# Tuning an antibody against a Clostridium acylphosphatase

The target is an acylphosphatase from Clostridium, a small enzyme that hydrolyzes acyl phosphates. Its site spans several strands and adjoining loops, mixing hydrophobic side chains with polar and charged ones.

Target sequence: MVRYYIIVDGRVQGVGFRFFCTMTARKYDLTGWVRNMENGMVEMEVQGDDSSITKYIKDIKKGNRFIRVDELYQKKIEILPNERTFTEKY

The binder is an antibody Fv, starting from: VH: QVQLQESGPGLVKPSETLSLTCTVSGFLDDRYTWHWVRQAPGKGLEWLGVIYVDGLTYYNTPFTSRLTISVDTSKNQFSLKLSSVTAADTAVYYCARAKLTYFDHWGQGTLVTVSS VL: EIVLTQSPDFQSVTPKEKVTITCRASQSGHDLFHWYQQKPDQSPKLLIKHVSELMSGIPSRFSGSGSGTDFTLTINSLEAEDAATYYCQQFLGAIWTFGQGTKLEIK

The two are predicted to dock like this:
Amino acid sequence: MVRYYIIVDGRVQGVGFRFFCTMTARKYDLTGWVRNMENGMVEMEVQGDDSSITKYIKDIKKGNRFIRVDELYQKKIEILPNERTFTEKY
Amino acid sequence: QVQLQESGPGLVKPSETLSLTCTVSGFLDDRYTWHWVRQAPGKGLEWLGVIYVDGLTYYNTPFTSRLTISVDTSKNQFSLKLSSVTAADTAVYYCARAKLTYFDHWGQGTLVTVSS
Amino acid sequence: EIVLTQSPDFQSVTPKEKVTITCRASQSGHDLFHWYQQKPDQSPKLLIKHVSELMSGIPSRFSGSGSGTDFTLTINSLEAEDAATYYCQQFLGAIWTFGQGTKLEIK
Repeated sequence: MVRYYIIVDGRVQGVGFRFFCTMTARKYDLTGWVRNMENGMVEMEVQGDDSSITKYIKDIKKGNRFIRVDELYQKKIEILPNERTFTEKY
Repeated sequence: QVQLQESGPGLVKPSETLSLTCTVSGFLDDRYTWHWVRQAPGKGLEWLGVIYVDGLTYYNTPFTSRLTISVDTSKNQFSLKLSSVTAADTAVYYCARAKLTYFDHWGQGTLVTVSS
Repeated sequence: EIVLTQSPDFQSVTPKEKVTITCRASQSGHDLFHWYQQKPDQSPKLLIKHVSELMSGIPSRFSGSGSGTDFTLTINSLEAEDAATYYCQQFLGAIWTFGQGTKLEIK
């Protein structure tokens, strides 16, 4: 069980990226949140099994036809106990 | 290695618009963001705003009504316009490149004096 | 409002001494803190990213530490060429914020 803070930059707002992150996190049974920043970046925290988070990060870096992740920073942070959902924040 | 160079008039009259251009060696790489930072004489660094290669901008709160940053990818340039200047806008203006959260390359800076 | 407060504002130092500069943030986040050096009449230069990661070509006498709201830049054996102004910078709340600077002079 690990938790990461992640910032991403690129074509990641207005292209369905938060929805993509949410669905990808649920695919791997991850909890946490994702949020647009006013400066055009997206920030998130994701928690779950270490191998599942590795797959999650690989998938979001790959993006899709509309989403392009140009840079990503990740930092391991303390686990949040009893988190059960992955949500979009405003 | 990337190099950034500011250019523009060094003297601007009060109430007019300060206009600067940053020329980037190579190309405007979309993995980075492109910023303006200023430094009043004897004072600290003040972040003004950012532009993405696709034209998205975000400005520091005190400047939202006066600041315009633009980009011309065909010329490898991004520019700053600051309207309605006063003596308080006298500063060295730097362009800078950021990788997400930190600035890894800076221009040499250009002094702009606001005076009658 | 996000504010970074450095201490001291100014310090006159003797070569080979250990120098400590502190940066206190008004708000904590994920420790996205960086340090810059600005020598007289020069542009800033990134010394340390992410609290403690020295940039390539920066002498090992420089180090960074801290977490939460309290961060420190240390110069373990000051050299004359280190006379400069030092800035901390935080990324938080979608903005890039600088401290007011710490000027070091050689006695």

Residues are numbered sequentially along each chain, not by an antibody scheme. All structures and outcomes here are computed, and none has been checked by experiment. Each trial mutates the working design, the best so far, and is compared with it.

## 1. Heavy-chain T101V

Heavy-chain T101 only grazes target I7, so what does T101V do by swapping its hydroxyl for a methyl group?

The prediction hardly moves, and threonine stays. Valine makes the same glancing contact, probably too marginal for the change in polarity to matter.

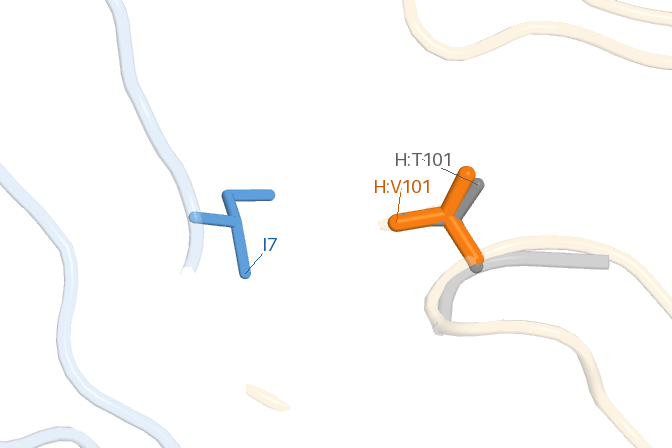
Heavy-chain T101V beside target I7, with the old side chain gray, the new one orange and the target blue. Dashes in these pictures mark polar contacts in a single prediction; some don't hold up in repeat predictions, and the text doesn't count them.

## 2. Heavy-chain Y52S/L100V

Heavy-chain Y52 hydrogen-bonds to the backbone of target N39, while heavy-chain L100 rests against target D9, E71, L72 and Y73. What happens when Y52S/L100V shrinks both?

The variant comes out far behind in the prediction and is dropped. It has no reliable pose from which to read contacts. Shorter side chains may fail to reach the target, but either mutation could be responsible.

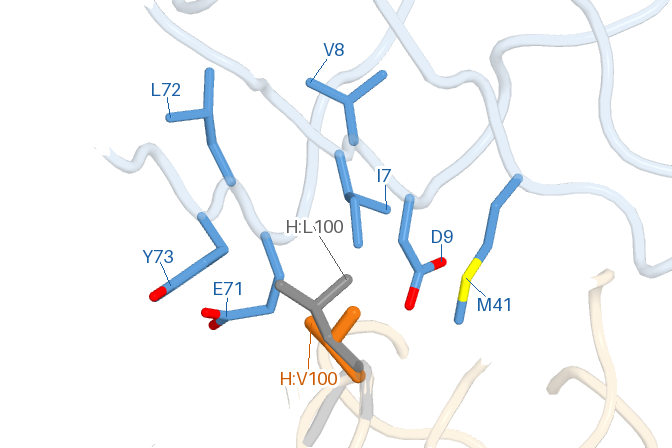
Heavy-chain L100V, overlaid on the earlier pose, near target I7, D9, E71 and Y73.

## 3. Heavy-chain K99E and light-chain H50F/F91Y

Heavy-chain K99 lies against target E71, light-chain H50 against target Y73, and light-chain F91 against target I7, M37 and M41. How does the charge reversal K99E fare alongside H50F/F91Y?

The combination is predicted to be severely damaging and is discarded. The antibody cannot be placed with confidence. Repulsion between the new glutamate and target E71 is plausible, though the light-chain mutations may also contribute.

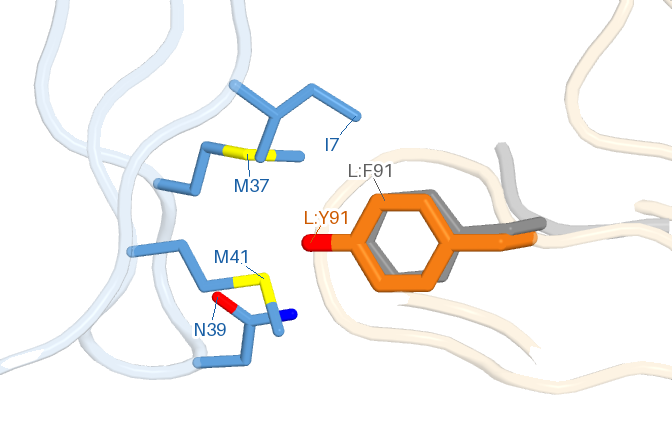
Light-chain F91Y, overlaid on the earlier pose, with target I7, M37, N39 and M41.

## 4. Heavy-chain L100F/T101V

Heavy-chain L100 touches target D9, E71, L72 and Y73, and its neighbor T101 brushes target I7. What does L100F/T101V bring?

It brings a predicted gain and becomes the working design. F100 keeps leucine's partners and adds target I7 and M41, while V101 makes no lasting contact. Heavy-chain R31 shifts from target E71 to a salt bridge with D70. Since T101V alone changed little, the ring's wider hydrophobic reach is the likelier cause, perhaps with help from valine.

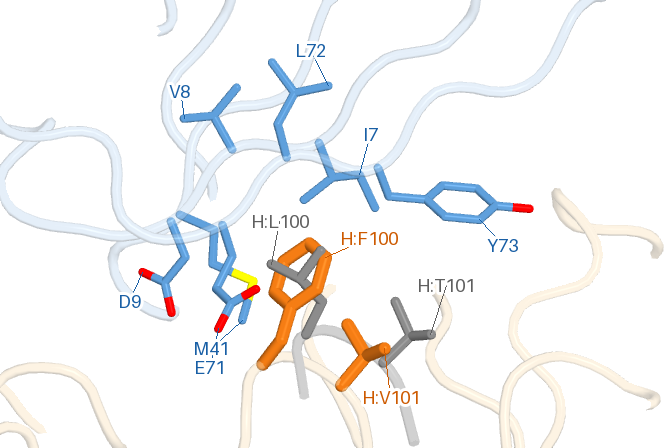
Heavy-chain L100F/T101V among target I7, D9, M41, E71, L72 and Y73.

## 5. Heavy-chain D30W/Y52H/F100Y

On the heavy chain, D30 forms a salt bridge with target R68, Y52 now meets target D9, N39 and G40, and F100 covers the patch around target I7 and Y73. What follows from D30W/Y52H/F100Y?

The calculation strongly disfavors it, so it is set aside. No dependable pose emerges. Removing a charged partner or pushing a hydroxyl into a largely hydrophobic patch could be costly, but the effects cannot be separated.

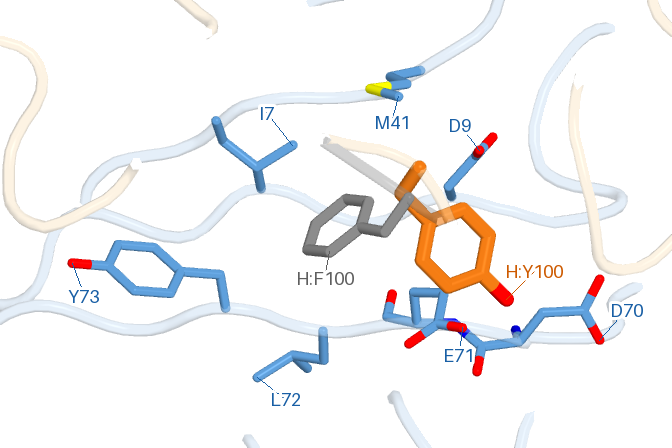
Heavy-chain F100Y, overlaid on the earlier pose, near target I7, D9, M41 and Y73.

## 6. Light-chain H30V/A94L/W96H

Light-chain H30 contacts target Y5, Y73 and K75, light-chain A94 meets target M37 and N39, and light-chain W96 leans on target M41. How does the interface respond to H30V/A94L/W96H?

The variant is expected to be a much weaker binder and is not kept. V30 touches target Y5 and Y73, and L94 touches target M37, E38 and N39, but H96 has no stable partner. Heavy-chain R31 also loses its salt bridge to target D70. Removing tryptophan's broad face from the methionine may be part of the cost.

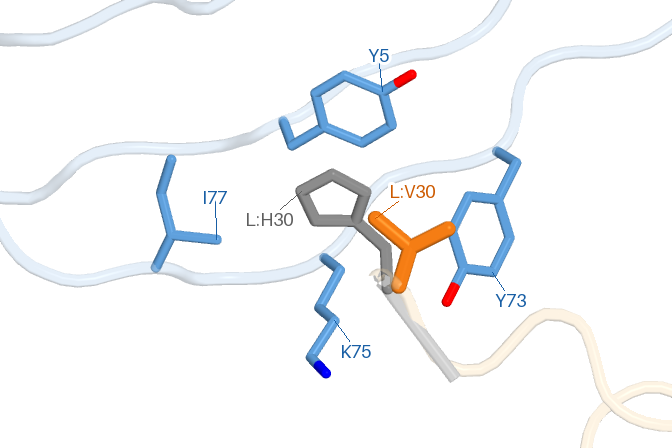
Light-chain H30V with target Y5, Y73, K75 and I77.

## 7. Heavy-chain F100I

Heavy-chain F100 spans target I7, D9, M41, E71, L72 and Y73. What if F100I makes it aliphatic?

The result is a large predicted loss with no trustworthy pose, and phenylalanine stays. Leucine sat here in the starting design, so shape is a likelier problem than the missing ring. Isoleucine, like the valine in trial 2, branches next to the backbone and may fit poorly.

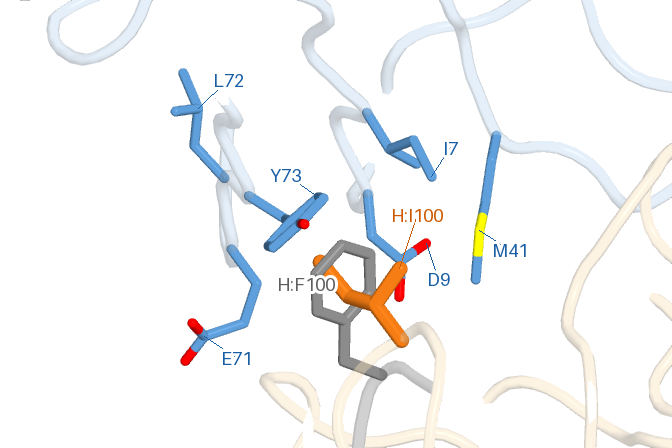
Heavy-chain F100I amid target I7, D9, M41, E71, L72 and Y73.

## 8. Heavy-chain T33R

Heavy-chain T33 scarcely reaches target D9. What changes with the long, positive side chain of T33R?

This variant comes out far ahead in the prediction and is the new working design. R33 forms a salt bridge with target D9 and a hydrogen bond to the backbone of G10. Pairing with the acid appears to outweigh the packing lost between heavy-chain Y52 and target D9, and between heavy-chain F100 and target L72.

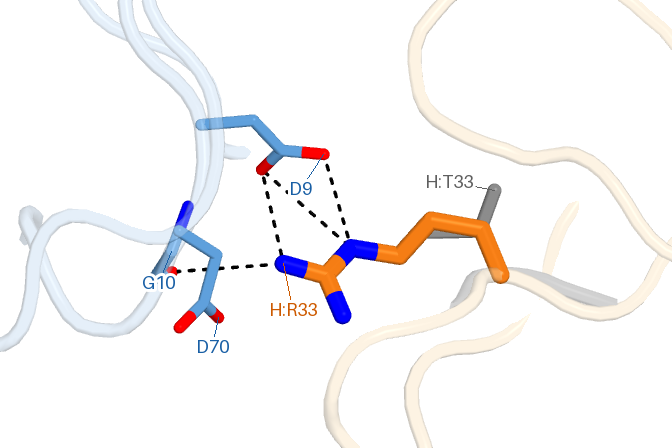
Heavy-chain T33R with target D9, G10 and D70.

## 9. Heavy-chain Y52R and light-chain G93N

Heavy-chain Y52 hydrogen-bonds to target D9 and the N39 backbone and lies against G40, whereas light-chain G93 has no regular partner. Where do Y52R and G93N lead?

They are predicted to be tolerated, without benefit, and neither is adopted. R52 bonds to the backbone of target G10, N93 skims target M37, and heavy-chain R33 picks up the bond to target N39. With D9 already paired, a second arginine may have little to add.

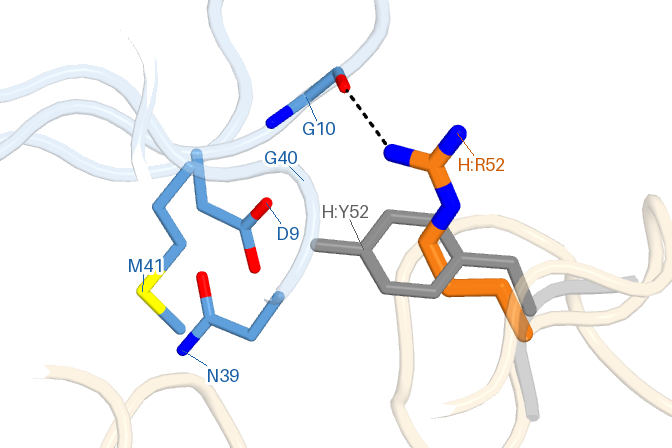
Heavy-chain Y52R near target D9, G10, N39, G40 and M41.

## 10. Heavy-chain Y58M/F100N

Heavy-chain Y58 lies along target E38 and N39, hydrogen-bonding to E38, and heavy-chain F100 covers target I7, D9, M41, E71 and Y73. What comes of replacing both rings through Y58M/F100N?

A far weaker binder is expected, so the working design stands. The pose is too uncertain to interpret. A small, polar asparagine seems ill suited to the hydrophobic patch, although Y58M may share the blame.

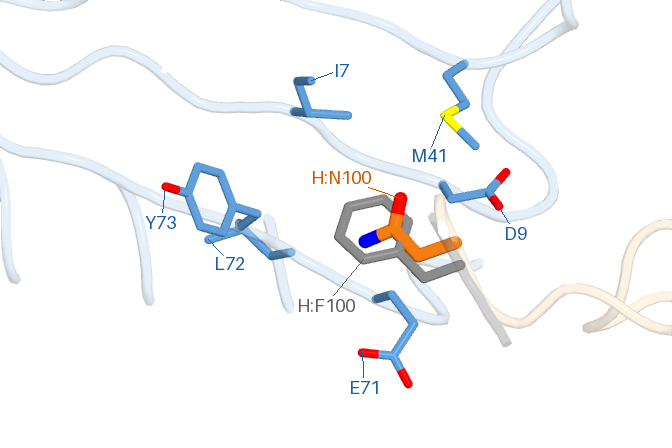
Heavy-chain F100N with target I7, D9, M41, E71, L72 and Y73.

## 11. Light-chain F91Y

Light-chain F91 nestles against target I7, M37 and M41. What does the added hydroxyl of F91Y do on its own?

It is heavily disfavored by the calculation and is not retained. Y91 hydrogen-bonds to target N39 but gives up the hydrophobic packing, and heavy-chain Y52 loses its bond to target D9. In these surroundings, satisfying the hydroxyl seems to pull the interface out of alignment.

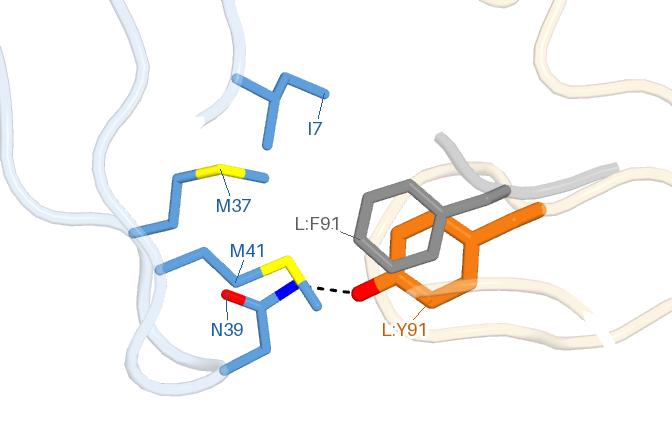
Light-chain F91Y beside target I7, M37, N39 and M41.

## 12. Heavy-chain F100L

Heavy-chain F100 still contacts target I7, D9, M41, E71 and Y73. What happens when F100L restores the original leucine?

The two designs are about level in the prediction, so F100 remains. Leucine holds all those partners except D9, while heavy-chain R33 gains a salt bridge to target D70 and heavy-chain V101 reaches target M41. These neighbors may compensate for the smaller side chain.

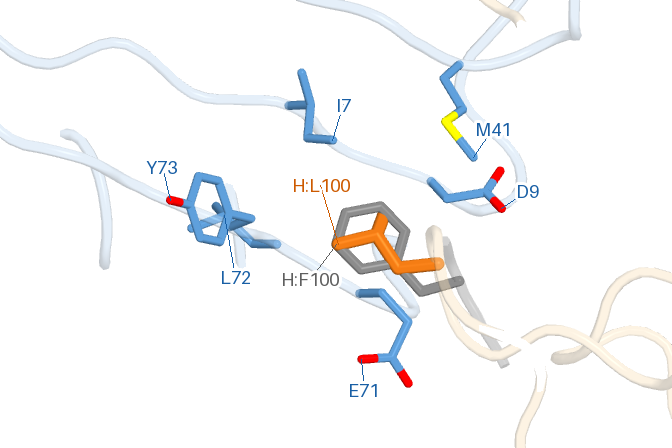
Heavy-chain F100L among target I7, D9, M41, E71, L72 and Y73.

## 13. Light-chain G93N

Light-chain G93 makes no consistent contact with the target. How does G93N fare alone?

The calculation shows no real preference, and glycine stays. Asparagine only brushes target M37, which suggests a peripheral position and implies that heavy-chain Y52R was also roughly neutral in trial 9.

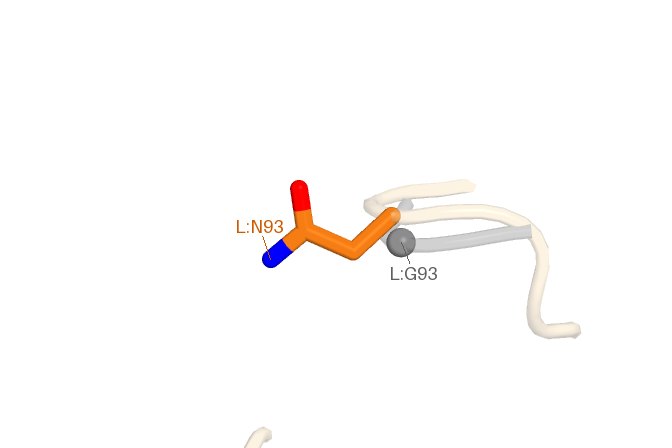
Light-chain G93N, with no target residue close enough to draw.

## 14. Heavy-chain R33T/Y52R and light-chain F91Y

Heavy-chain R33 engages target D9 and G10, heavy-chain Y52 meets target D9, N39 and G40, and light-chain F91 sits against target I7, M37 and M41. What results from combining R33T/Y52R with F91Y?

The set is predicted to be advantageous, and all three mutations enter the working design. T33 makes no sustained contact, but R52 takes over the salt bridge to target D9, bonds to the N39 backbone and rests on G40. Y91 now hydrogen-bonds to target N39 while keeping the packing it lost in trial 11.

Moving the arginine may let the interface settle in a way that accommodates the hydroxyl. The credit belongs to the combination, and it shows how much a mutation can depend on its surroundings.

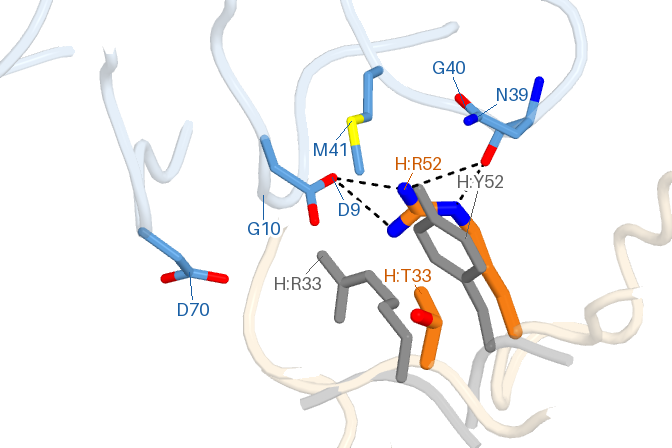
Heavy-chain R33T/Y52R with target D9, G10, N39, G40, M41 and D70.

## 15. Heavy-chain Y58H/K99L

Heavy-chain Y58 lies over target E38 and N39, and heavy-chain K99 against target E71. What is the effect of Y58H/K99L?

Predicted binding is essentially unchanged, and the pair is not carried forward. H58 keeps both partners, while L99 is left with a faint contact to target E71. A smaller ring apparently suffices, and the lysine's charge may matter little.

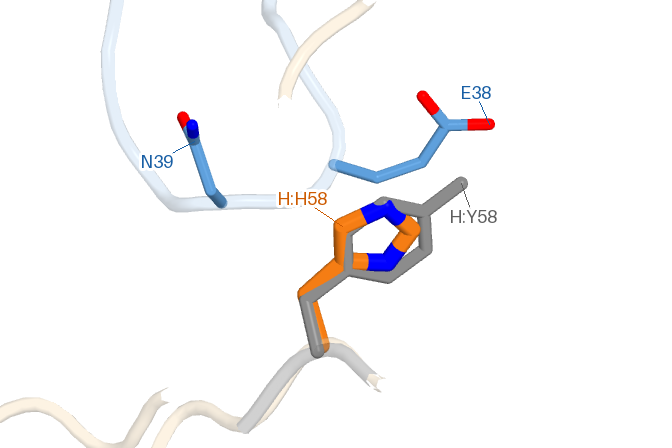
Heavy-chain Y58H beside target E38 and N39.

## 16. Heavy-chain L56H/Y58H and light-chain L32F

Heavy-chain L56 touches target N39, heavy-chain Y58 touches target E38 and N39, and light-chain L32 touches target Y73. How do L56H/Y58H and L32F perform together?

They fall behind in the prediction and are left out. H56 hydrogen-bonds to the backbones of target E38 and G40, H58 keeps its position's contacts, and F32 adds target I7. However, light-chain D31 loses its salt bridge to target K75, light-chain H30 its bond to target Y73, and heavy-chain F100 its contact with target L72. These losses may outweigh the local additions.

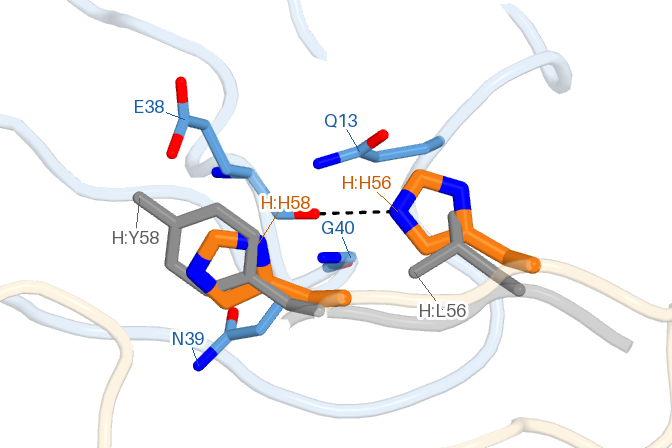
Heavy-chain L56H/Y58H near target Q13, E38, N39 and G40.

## 17. Heavy-chain L56H and light-chain A94H

Heavy-chain L56 rests on target N39, while light-chain A94 touches target M37 and N39, bonding to the latter through its own backbone. What do the histidines of L56H and A94H do?

They produce a predicted loss, leaving the working design unchanged. H56 bonds to target Q13 and touches G40, and H94 adds a bond to the target E38 backbone. Neither retains its packing against N39, and heavy-chain F100 slips off target L72, but the contacts do not clearly explain the result.

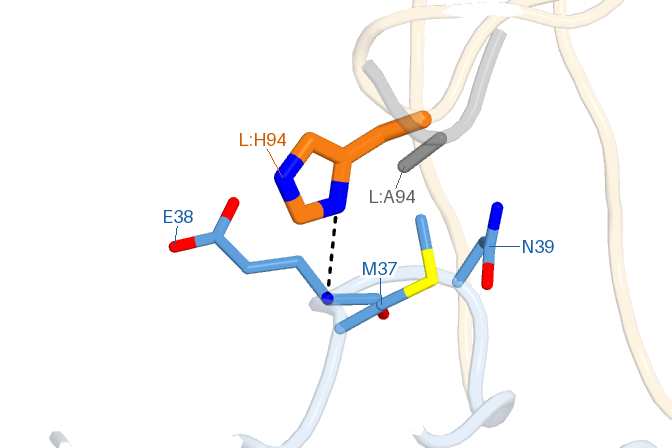
Light-chain A94H with target M37, E38 and N39.

## The final design and what the target wants

The best design overall comes from trial 14: VH: QVQLQESGPGLVKPSETLSLTCTVSGFLDDRYTWHWVRQAPGKGLEWLGVIRVDGLTYYNTPFTSRLTISVDTSKNQFSLKLSSVTAADTAVYYCARAKFVYFDHWGQGTLVTVSS VL: EIVLTQSPDFQSVTPKEKVTITCRASQSGHDLFHWYQQKPDQSPKLLIKHVSELMSGIPSRFSGSGSGTDFTLTINSLEAEDAATYYCQQYLGAIWTFGQGTKLEIK

It carries heavy-chain Y52R/L100F/T101V and light-chain F91Y. Its interface is confidently modelled, and it is expected to be a much stronger binder than the starting design.

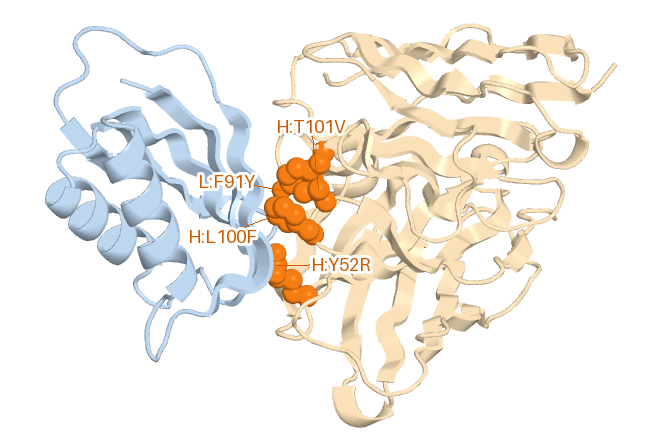
The final complex, with the target pale blue, the binder pale orange and side chains that differ from the start as orange spheres.

The predictions favor an arginine paired with target D9, supplied from heavy-chain position 33 or 52, with no evident benefit from having both. They also favor hydrophobic cover over target I7, M37, M41 and Y73. That means phenylalanine or leucine at heavy-chain 100 and an aromatic ring at light-chain 91, supported by light-chain L32, H50 and W96. Tyrosine at 91 is favored only alongside heavy-chain T33 and R52, where it keeps its packing.

Around this core, the favored design holds salt bridges from heavy-chain D30 to target R68 and from light-chain D31 to target K75. Heavy-chain 58, 99 and 101 and light-chain 93 allow some variation.

The calculations argue against isoleucine at heavy-chain 100 and, less directly, against valine or polar side chains there. Histidine at heavy-chain 56 and bulkier residues at light-chain 94 appear only in disfavored combinations, though neither is tested alone. Overall, the predictions favor new hydrogen bonds when the central packing and existing salt bridges survive.